Side-chain changes in a minibinder against a YqiA/YcfP family hydrolase

The target was a YqiA/YcfP family alpha/beta fold hydrolase from Bacteroidales, possibly one domain of the full protein. Its site combined a helix face, largely hydrophobic strands and the adjoining loops.

Target sequence: MKKILFLHGFFATGSCPMARALKEAFEGTAVVQTPDLPLHPKEALKEIRSIIDREQPGLLLGNSCGSFLAQMLAPVVGIPALLGNPYFMMTEFLKERIG

Starting binder, 94 residues: MSKRKRKLKEILKKMVKENPPFESLVKNNPKMDPEELFLILSLARAFIKMAKAYFKAKDEGKSYEEIEEILKEIAKEEEEKFLEELEEIEEEEQ

A model of the two together, with the target as the first chain:
Amino acid sequence: MKKILFLHGFFATGSCPMARALKEAFEGTAVVQTPDLPLHPKEALKEIRSIIDREQPGLLLGNSCGSFLAQMLAPVVGIPALLGNPYFMMTEFLKERIG
Amino acid sequence: MSKRKRKLKEILKKMVKENPPFESLVKNNPKMDPEELFLILSLARAFIKMAKAYFKAKDEGKSYEEIEEILKEIAKEEEEKFLEELEEIEEEEQ
């Protein structure tokens, strides 16, 4: 089954409305992991890197601050990312390798 | 309830009809600002379509360039839909 790692944004948690919408939409077809992330970016990156090593998701989804984390990690871990911001409708595809 | 808020609730009902998994989120968050919920679900709608298209295209063996073009098309369509919905909401305020 396909694995997706969703990185929530500022003031959100792993059980925020978007995280729940994604889990429901993919029920039975993909595993959507929506961990609670530490507020401090270095701690969040370490936790996300640990989850990636363990779960090996095929796609990262980042919302707001989570999109920043996904953008930093995608080229390092070789996993593509979709980046979004609900206050500006900007959805971008990042290749797993930038150069 | 303002005309803007009434229009937002109409749009949210339509989103739920088109995306049944959104129903529990709308029902379980009755106190959330309808505009905030609209923004969240609009992005979720786009993520769902793009993620499904990504995995489908990857399973078909498409190149990164082909996948990028597919996802750009979907993102553009979702952005246009979002902007049209925003215009409907703003017209109710005028």

All structures and effects described here came from computation, with nothing measured by experiment. Each step altered the baseline, meaning the best design up to that point, and only changes that improved on it were carried forward.

The first step, L39R in the binder's third helix, gave a better predicted binder and became the baseline. Leucine had rested against target Tyr87. Arginine kept that contact, reached target Pro86 and hydrogen bonded to the Tyr87 backbone. A long side chain ending in hydrogen-bond donors probably suited this loop.

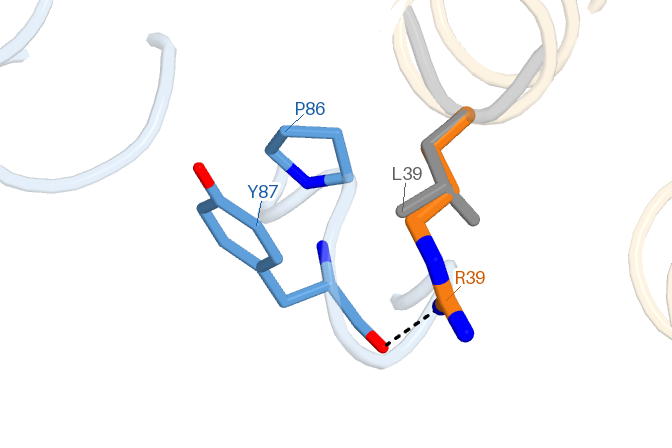
L39R beside target Pro86 and Tyr87, with the old side chain gray, the new one orange and target residues blue. Here and below, any dashes link polar atoms that lie close in one sampled model; the text goes by what most predictions agree on, which may be fewer bonds.

L25Y, in the second helix, was predicted to be harmful. Leucine had lain across target Pro17, Arg20 and Ala21, whereas tyrosine held only Pro17, and binder Arg39 stopped packing against target Tyr87. The rigid ring seemed to fit this helix face less well than an aliphatic group.

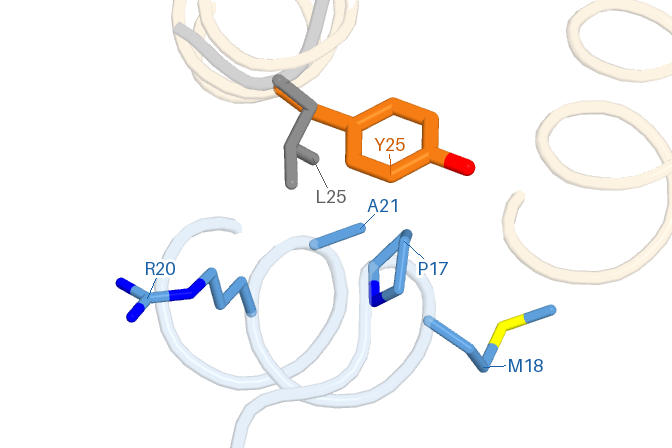
L25Y with target Pro17, Arg20 and Ala21.

A44F, in the third helix, was predicted to diminish binding greatly. Alanine had only grazed target Met18, Ala21 and Leu22, while phenylalanine pressed against Phe6, Met18 and Leu22. Some neighbouring contacts formed, but binder Phe22 and Leu25 left target Ala21, and binder Ser24 lost its hydrogen bond to target Glu24. The ring may have wedged the surfaces out of register.

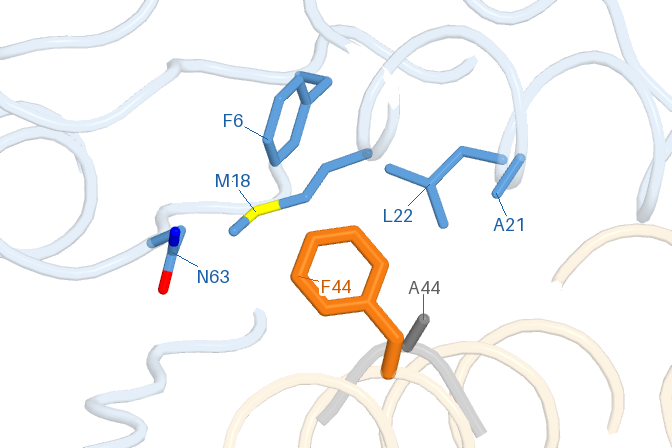
A44F among target Phe6, Met18 and Leu22.

S24G and L43A together were predicted to be harmless, leaving the baseline in place. Glycine gave up the hydrogen bond to target Glu24. In the third helix, binder Leu43 had contacted target Met18, Gly84, Asn85 and Pro86, while alanine scarcely reached Met18 and Asn63. Binder Phe47 gained target Leu61 and Asn63, which may have offset the losses.

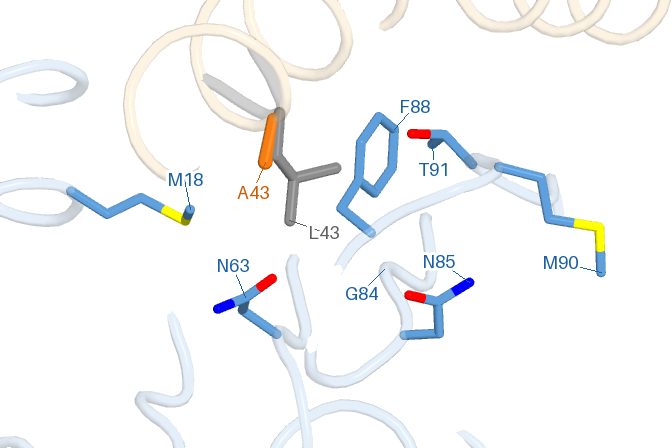
L43A near target Met18, Asn63, Gly84 and Asn85.

L43K was predicted to boost binding and joined the baseline. Like leucine, lysine lay against target Met18, but it also hydrogen bonded to target Asn63 and the backbone of Asn85. Its carbon stem and amine tip plausibly matched a spot that was part greasy and part polar. Binder Ala46 and Phe47 also met target Met89, although binder Arg39 lost its hold on target Tyr87.

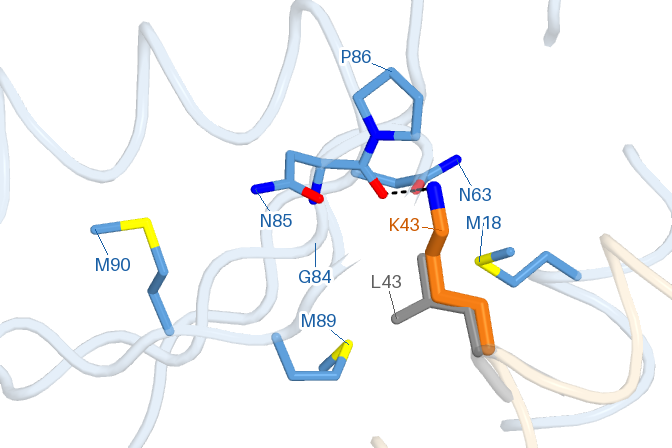
L43K with target Met18, Asn63 and Asn85.

K43Y with F47V made a much poorer predicted binder. Tyrosine stayed against target Met18 and exchanged lysine's hydrogen bonds for others to the backbone of target Gly62 and Gly84. One helical turn along, valine kept target Met18 and Leu61 but lacked phenylalanine's reach to Leu82, Leu83 and Met89. Lost hydrophobic packing was a likely cause, though the changes were not tested separately.

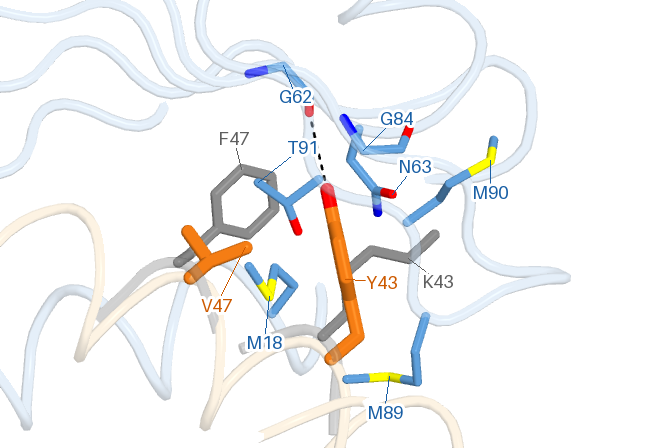
K43Y and F47V near target Met18, Gly62, Asn63 and Gly84.

Y54F with E68R was predicted to be tolerated and was not kept. At binder position 54, either ring contacted target Leu59 and Pro80, with Leu94 replacing Phe93 as a further partner. In the fourth helix, binder Glu68 had touched target Phe93 and formed a salt bridge with Lys95. Arginine instead met target Glu92 and Leu94, hydrogen bonding to the latter's backbone, in what looked like an even trade.

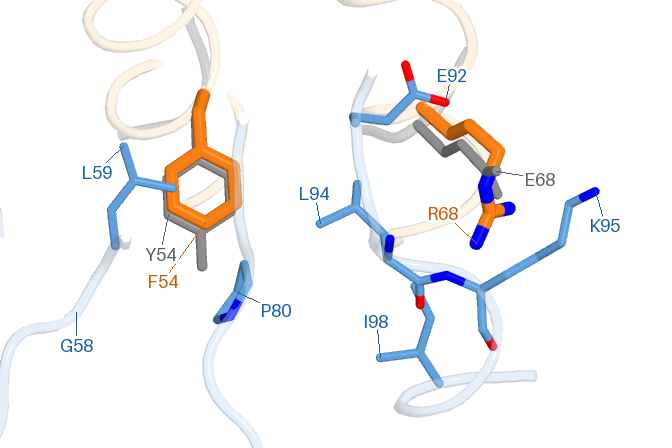
Y54F and E68R with target Leu59, Pro80, Glu92, Leu94 and Lys95.

I48F, in the third helix, was predicted to be damaging. Both side chains sat against target Ala25 and Phe26. Despite new contacts elsewhere, binder Lys52 lost target Phe26, and binder Ser24 lost its bond to target Glu24. The larger ring may have displaced its neighbours without finding a new partner itself.

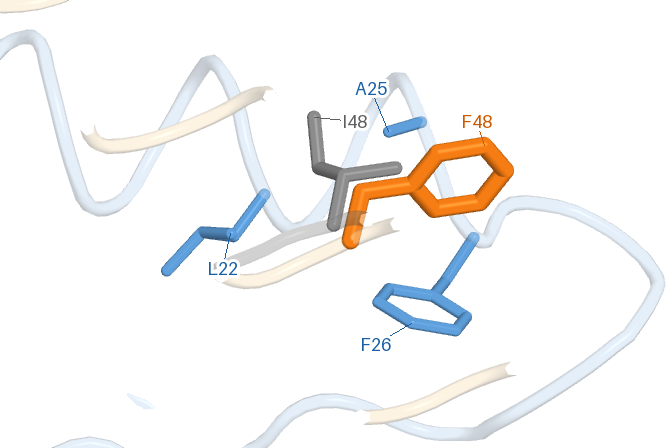
I48F beside target Leu22, Ala25 and Phe26.

P21D with L25I, both in the second helix, was predicted to be advantageous, and the pair entered the baseline. Aspartate kept proline's contacts with target Glu24 and Ala25, and isoleucine kept leucine's with target Pro17, Arg20 and Ala21. The contacts did not explain the gain, particularly as aspartate brought a like charge near Glu24, and neither change could be credited alone.

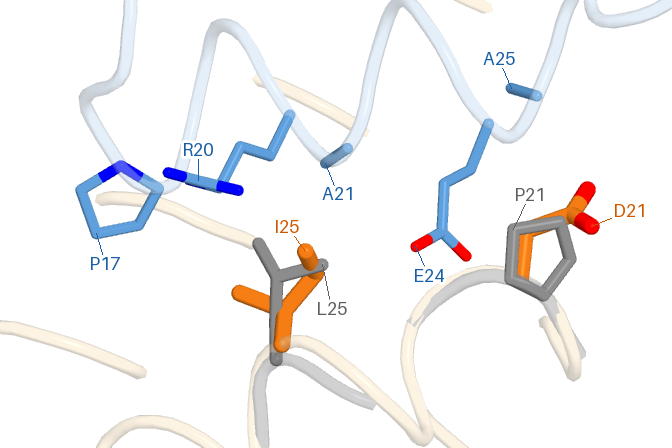
P21D and L25I along target Pro17, Arg20, Ala21, Glu24 and Ala25.

D21E was predicted to be neutral, so aspartate stayed. Glutamate still touched target Glu24 and Ala25, without the close approach of like charges. Any relief may have been small, or cancelled as binder Glu68 and Leu71 lost target Phe93.

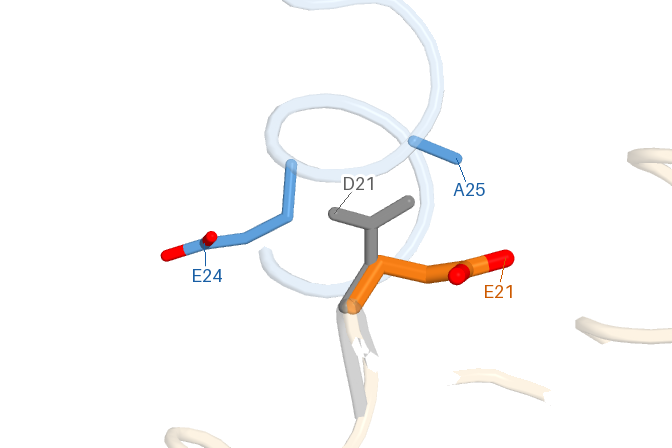
D21E beside target Glu24 and Ala25.

F47N with D59R was predicted to be very harmful. Binder Phe47 had spanned target Met18, Leu61, Asn63, Leu82 and Leu83, whereas asparagine only brushed Met18 and Leu22. Farther along the third helix, arginine replaced a salt bridge to target Lys2 with a nearby positive charge. Binder Lys43 also lost its bond to the target Asn85 backbone. Poor packing and repulsion could both have contributed.

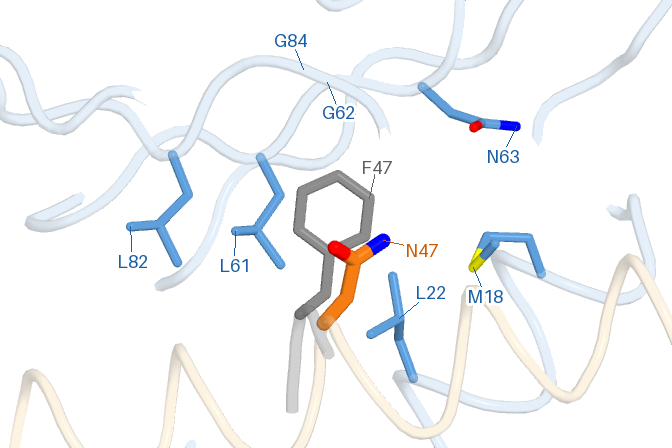
F47N among target Met18, Leu22, Leu61 and Leu82.

Y64R, in the fourth helix, was predicted to be harmless but was not adopted. Tyrosine had lain along target Phe93, Leu94 and Lys95, while arginine touched Glu96 and came near the like-charged Arg97. The loop seemed to have little preference between them.

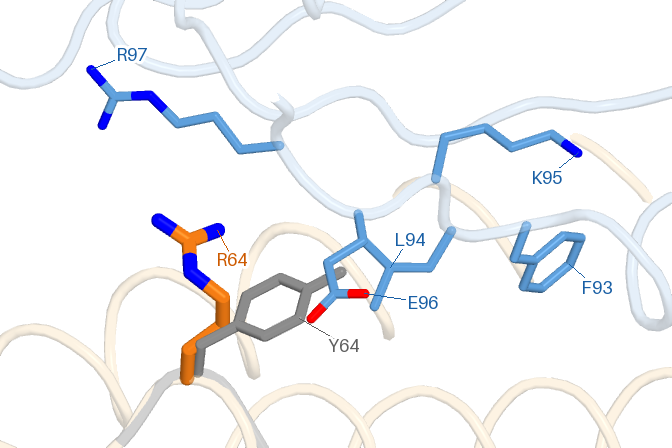
Y64R near target Phe93, Lys95, Glu96 and Arg97.

A75H, in the same helix, was predicted to be tolerated, and the baseline stood. Alanine had hardly reached target Thr91. Histidine met target Met90, while binder Phe47 lost target Asn63. There was apparently room for a larger group, but little to gain from it.

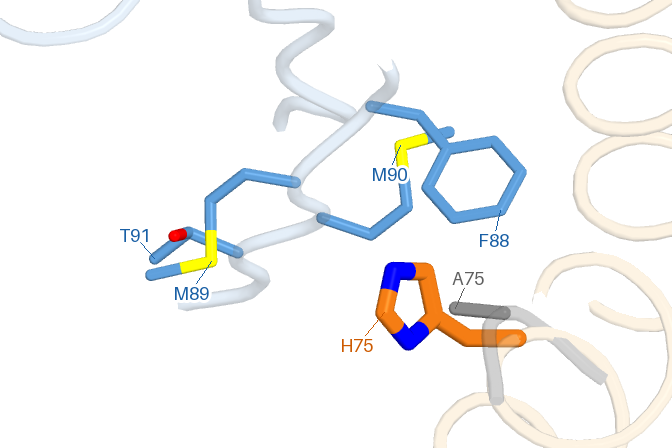
A75H beside target Met90 and Thr91.

I40L with F55W, both in the third helix, produced a poorer predicted binder. Position 40 still contacted target Pro17 and Met18, and position 55 still contacted target Lys2, Ile4 and Leu59. Elsewhere, binder Lys43 lost target Met89 and binder Glu68 lost target Phe93. Those losses had also accompanied the neutral D21E, so the contacts left the decline unexplained.

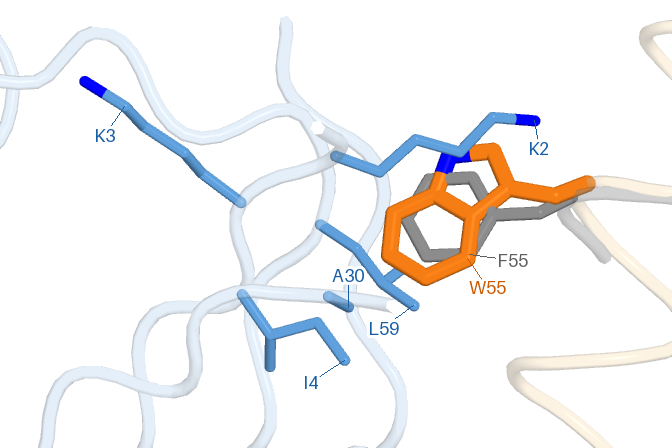
F55W with target Lys2, Ile4 and Leu59.

D21K was predicted to leave binding about the same and was set aside. Lysine kept target Glu24 and Ala25, removed the like-charge pairing and formed a salt bridge with target Glu27. Since aspartate, glutamate and lysine fared alike, charge probably mattered little here.

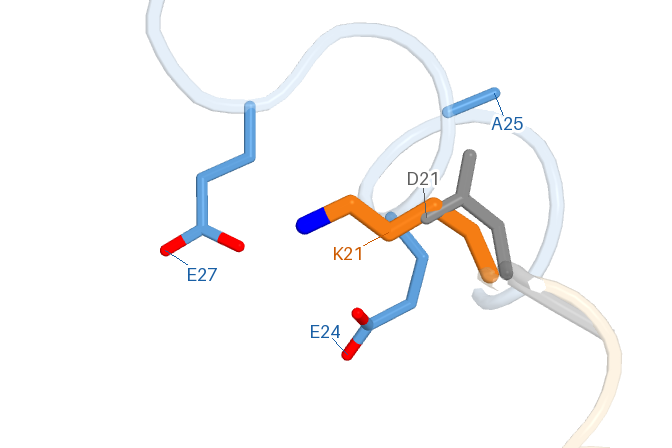
D21K with target Glu24, Ala25 and Glu27.

S42K, in the third helix, was predicted to be neutral and was not retained. Serine had made no lasting contact, whereas lysine lay against target Met89 and hydrogen bonded to its backbone. Binder Lys43 meanwhile lost its bond to the target Asn85 backbone, so gain and loss may have cancelled.

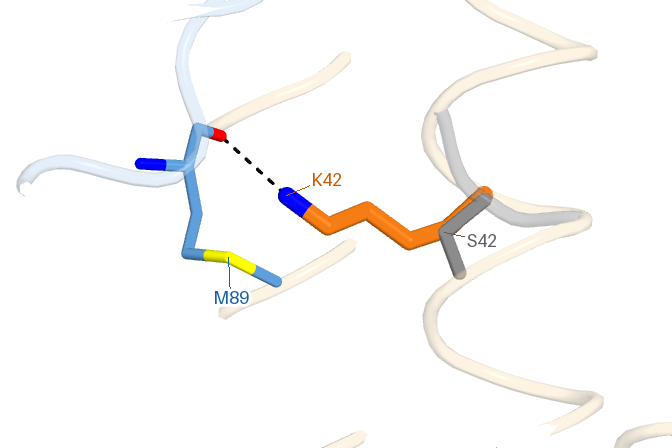
S42K beside target Met89.

A44L was predicted to diminish binding. Leucine pressed on target Ala21 and Leu22, which alanine had only skimmed, but binder Asp21, Phe22 and Ile25 lost packing with target Glu24, Ala21 and Pro17, respectively. As with A44F, added bulk appeared to unseat the binder's second helix.

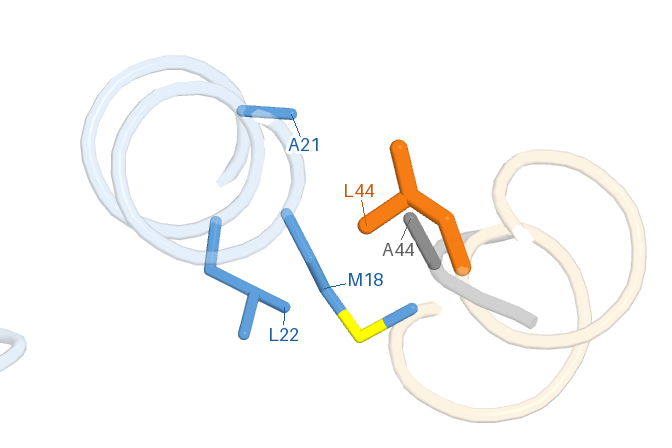
A44L with target Met18, Ala21 and Leu22.

F55R was predicted to be severely damaging. Phenylalanine had covered target Lys2, Ile4 and Leu59, and with arginine the binder could not be placed reliably, so there were no new contacts to interpret. A positive charge was presumably ill suited to a hydrophobic patch bordered by a lysine.

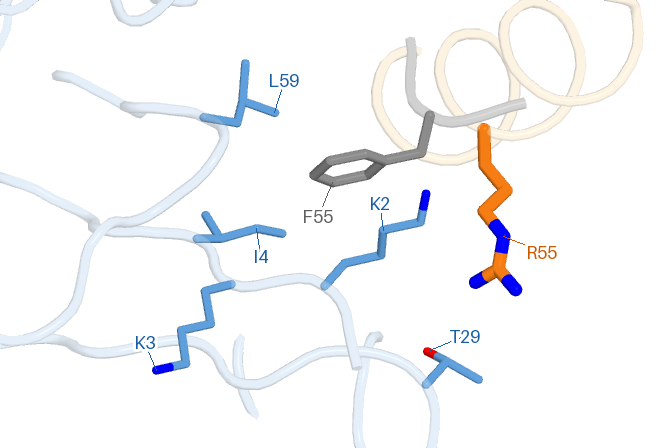
F55R laid onto the earlier design's pose, near target Lys2, Ile4 and Leu59.

The best design overall carried P21D, L25I, L39R and L43K. It was a far better predicted binder than the starting design, and its interface was modelled with confidence.

Final binder: MSKRKRKLKEILKKMVKENPDFESIVKNNPKMDPEELFRILSKARAFIKMAKAYFKAKDEGKSYEEIEEILKEIAKEEEEKFLEELEEIEEEEQ

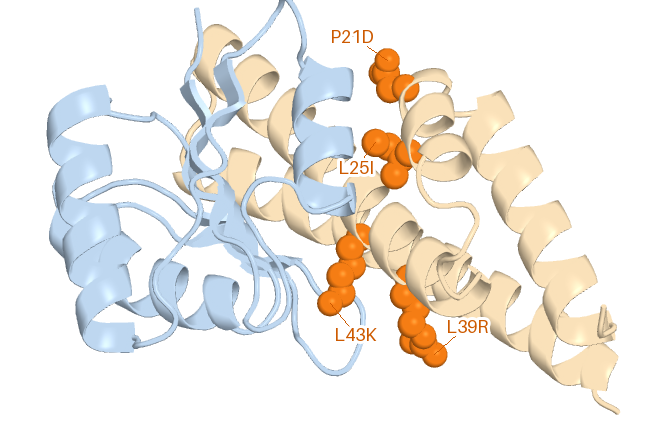
The final complex, with the target pale blue, the binder pale orange and side chains that differ from the start as orange spheres.

For this target, the predictions favored a hydrophobic face on the binder's third helix, with Phe47 against target Met18, Leu61 and Leu82, and Phe55 over target Ile4 and Leu59. Binder Ile40 and Ile48 added aliphatic packing, and binder Asp59 paired with target Lys2, though positions 40, 47 and 59 were only changed alongside others. Long, positively charged hydrogen-bond donors were favored at binder positions 39 and 43, although only Lys43 kept its bonds in the final model. On the second helix, the preferred combination was Asp21 with the aliphatic Ile25, and position 21 accepted either charge. Binder positions 42, 54, 64, 68 and 75 tolerated the replacements tried without benefit.

The predictions disfavored bulk in place of binder Ala44, aromatic rings at positions 25 and 48, arginine at 55, the pairing of Leu40 with Trp55, and both combinations that removed Phe47. Overall, they favored keeping the hydrophobic face closely fitted while reaching polar groups in the target loops beside it.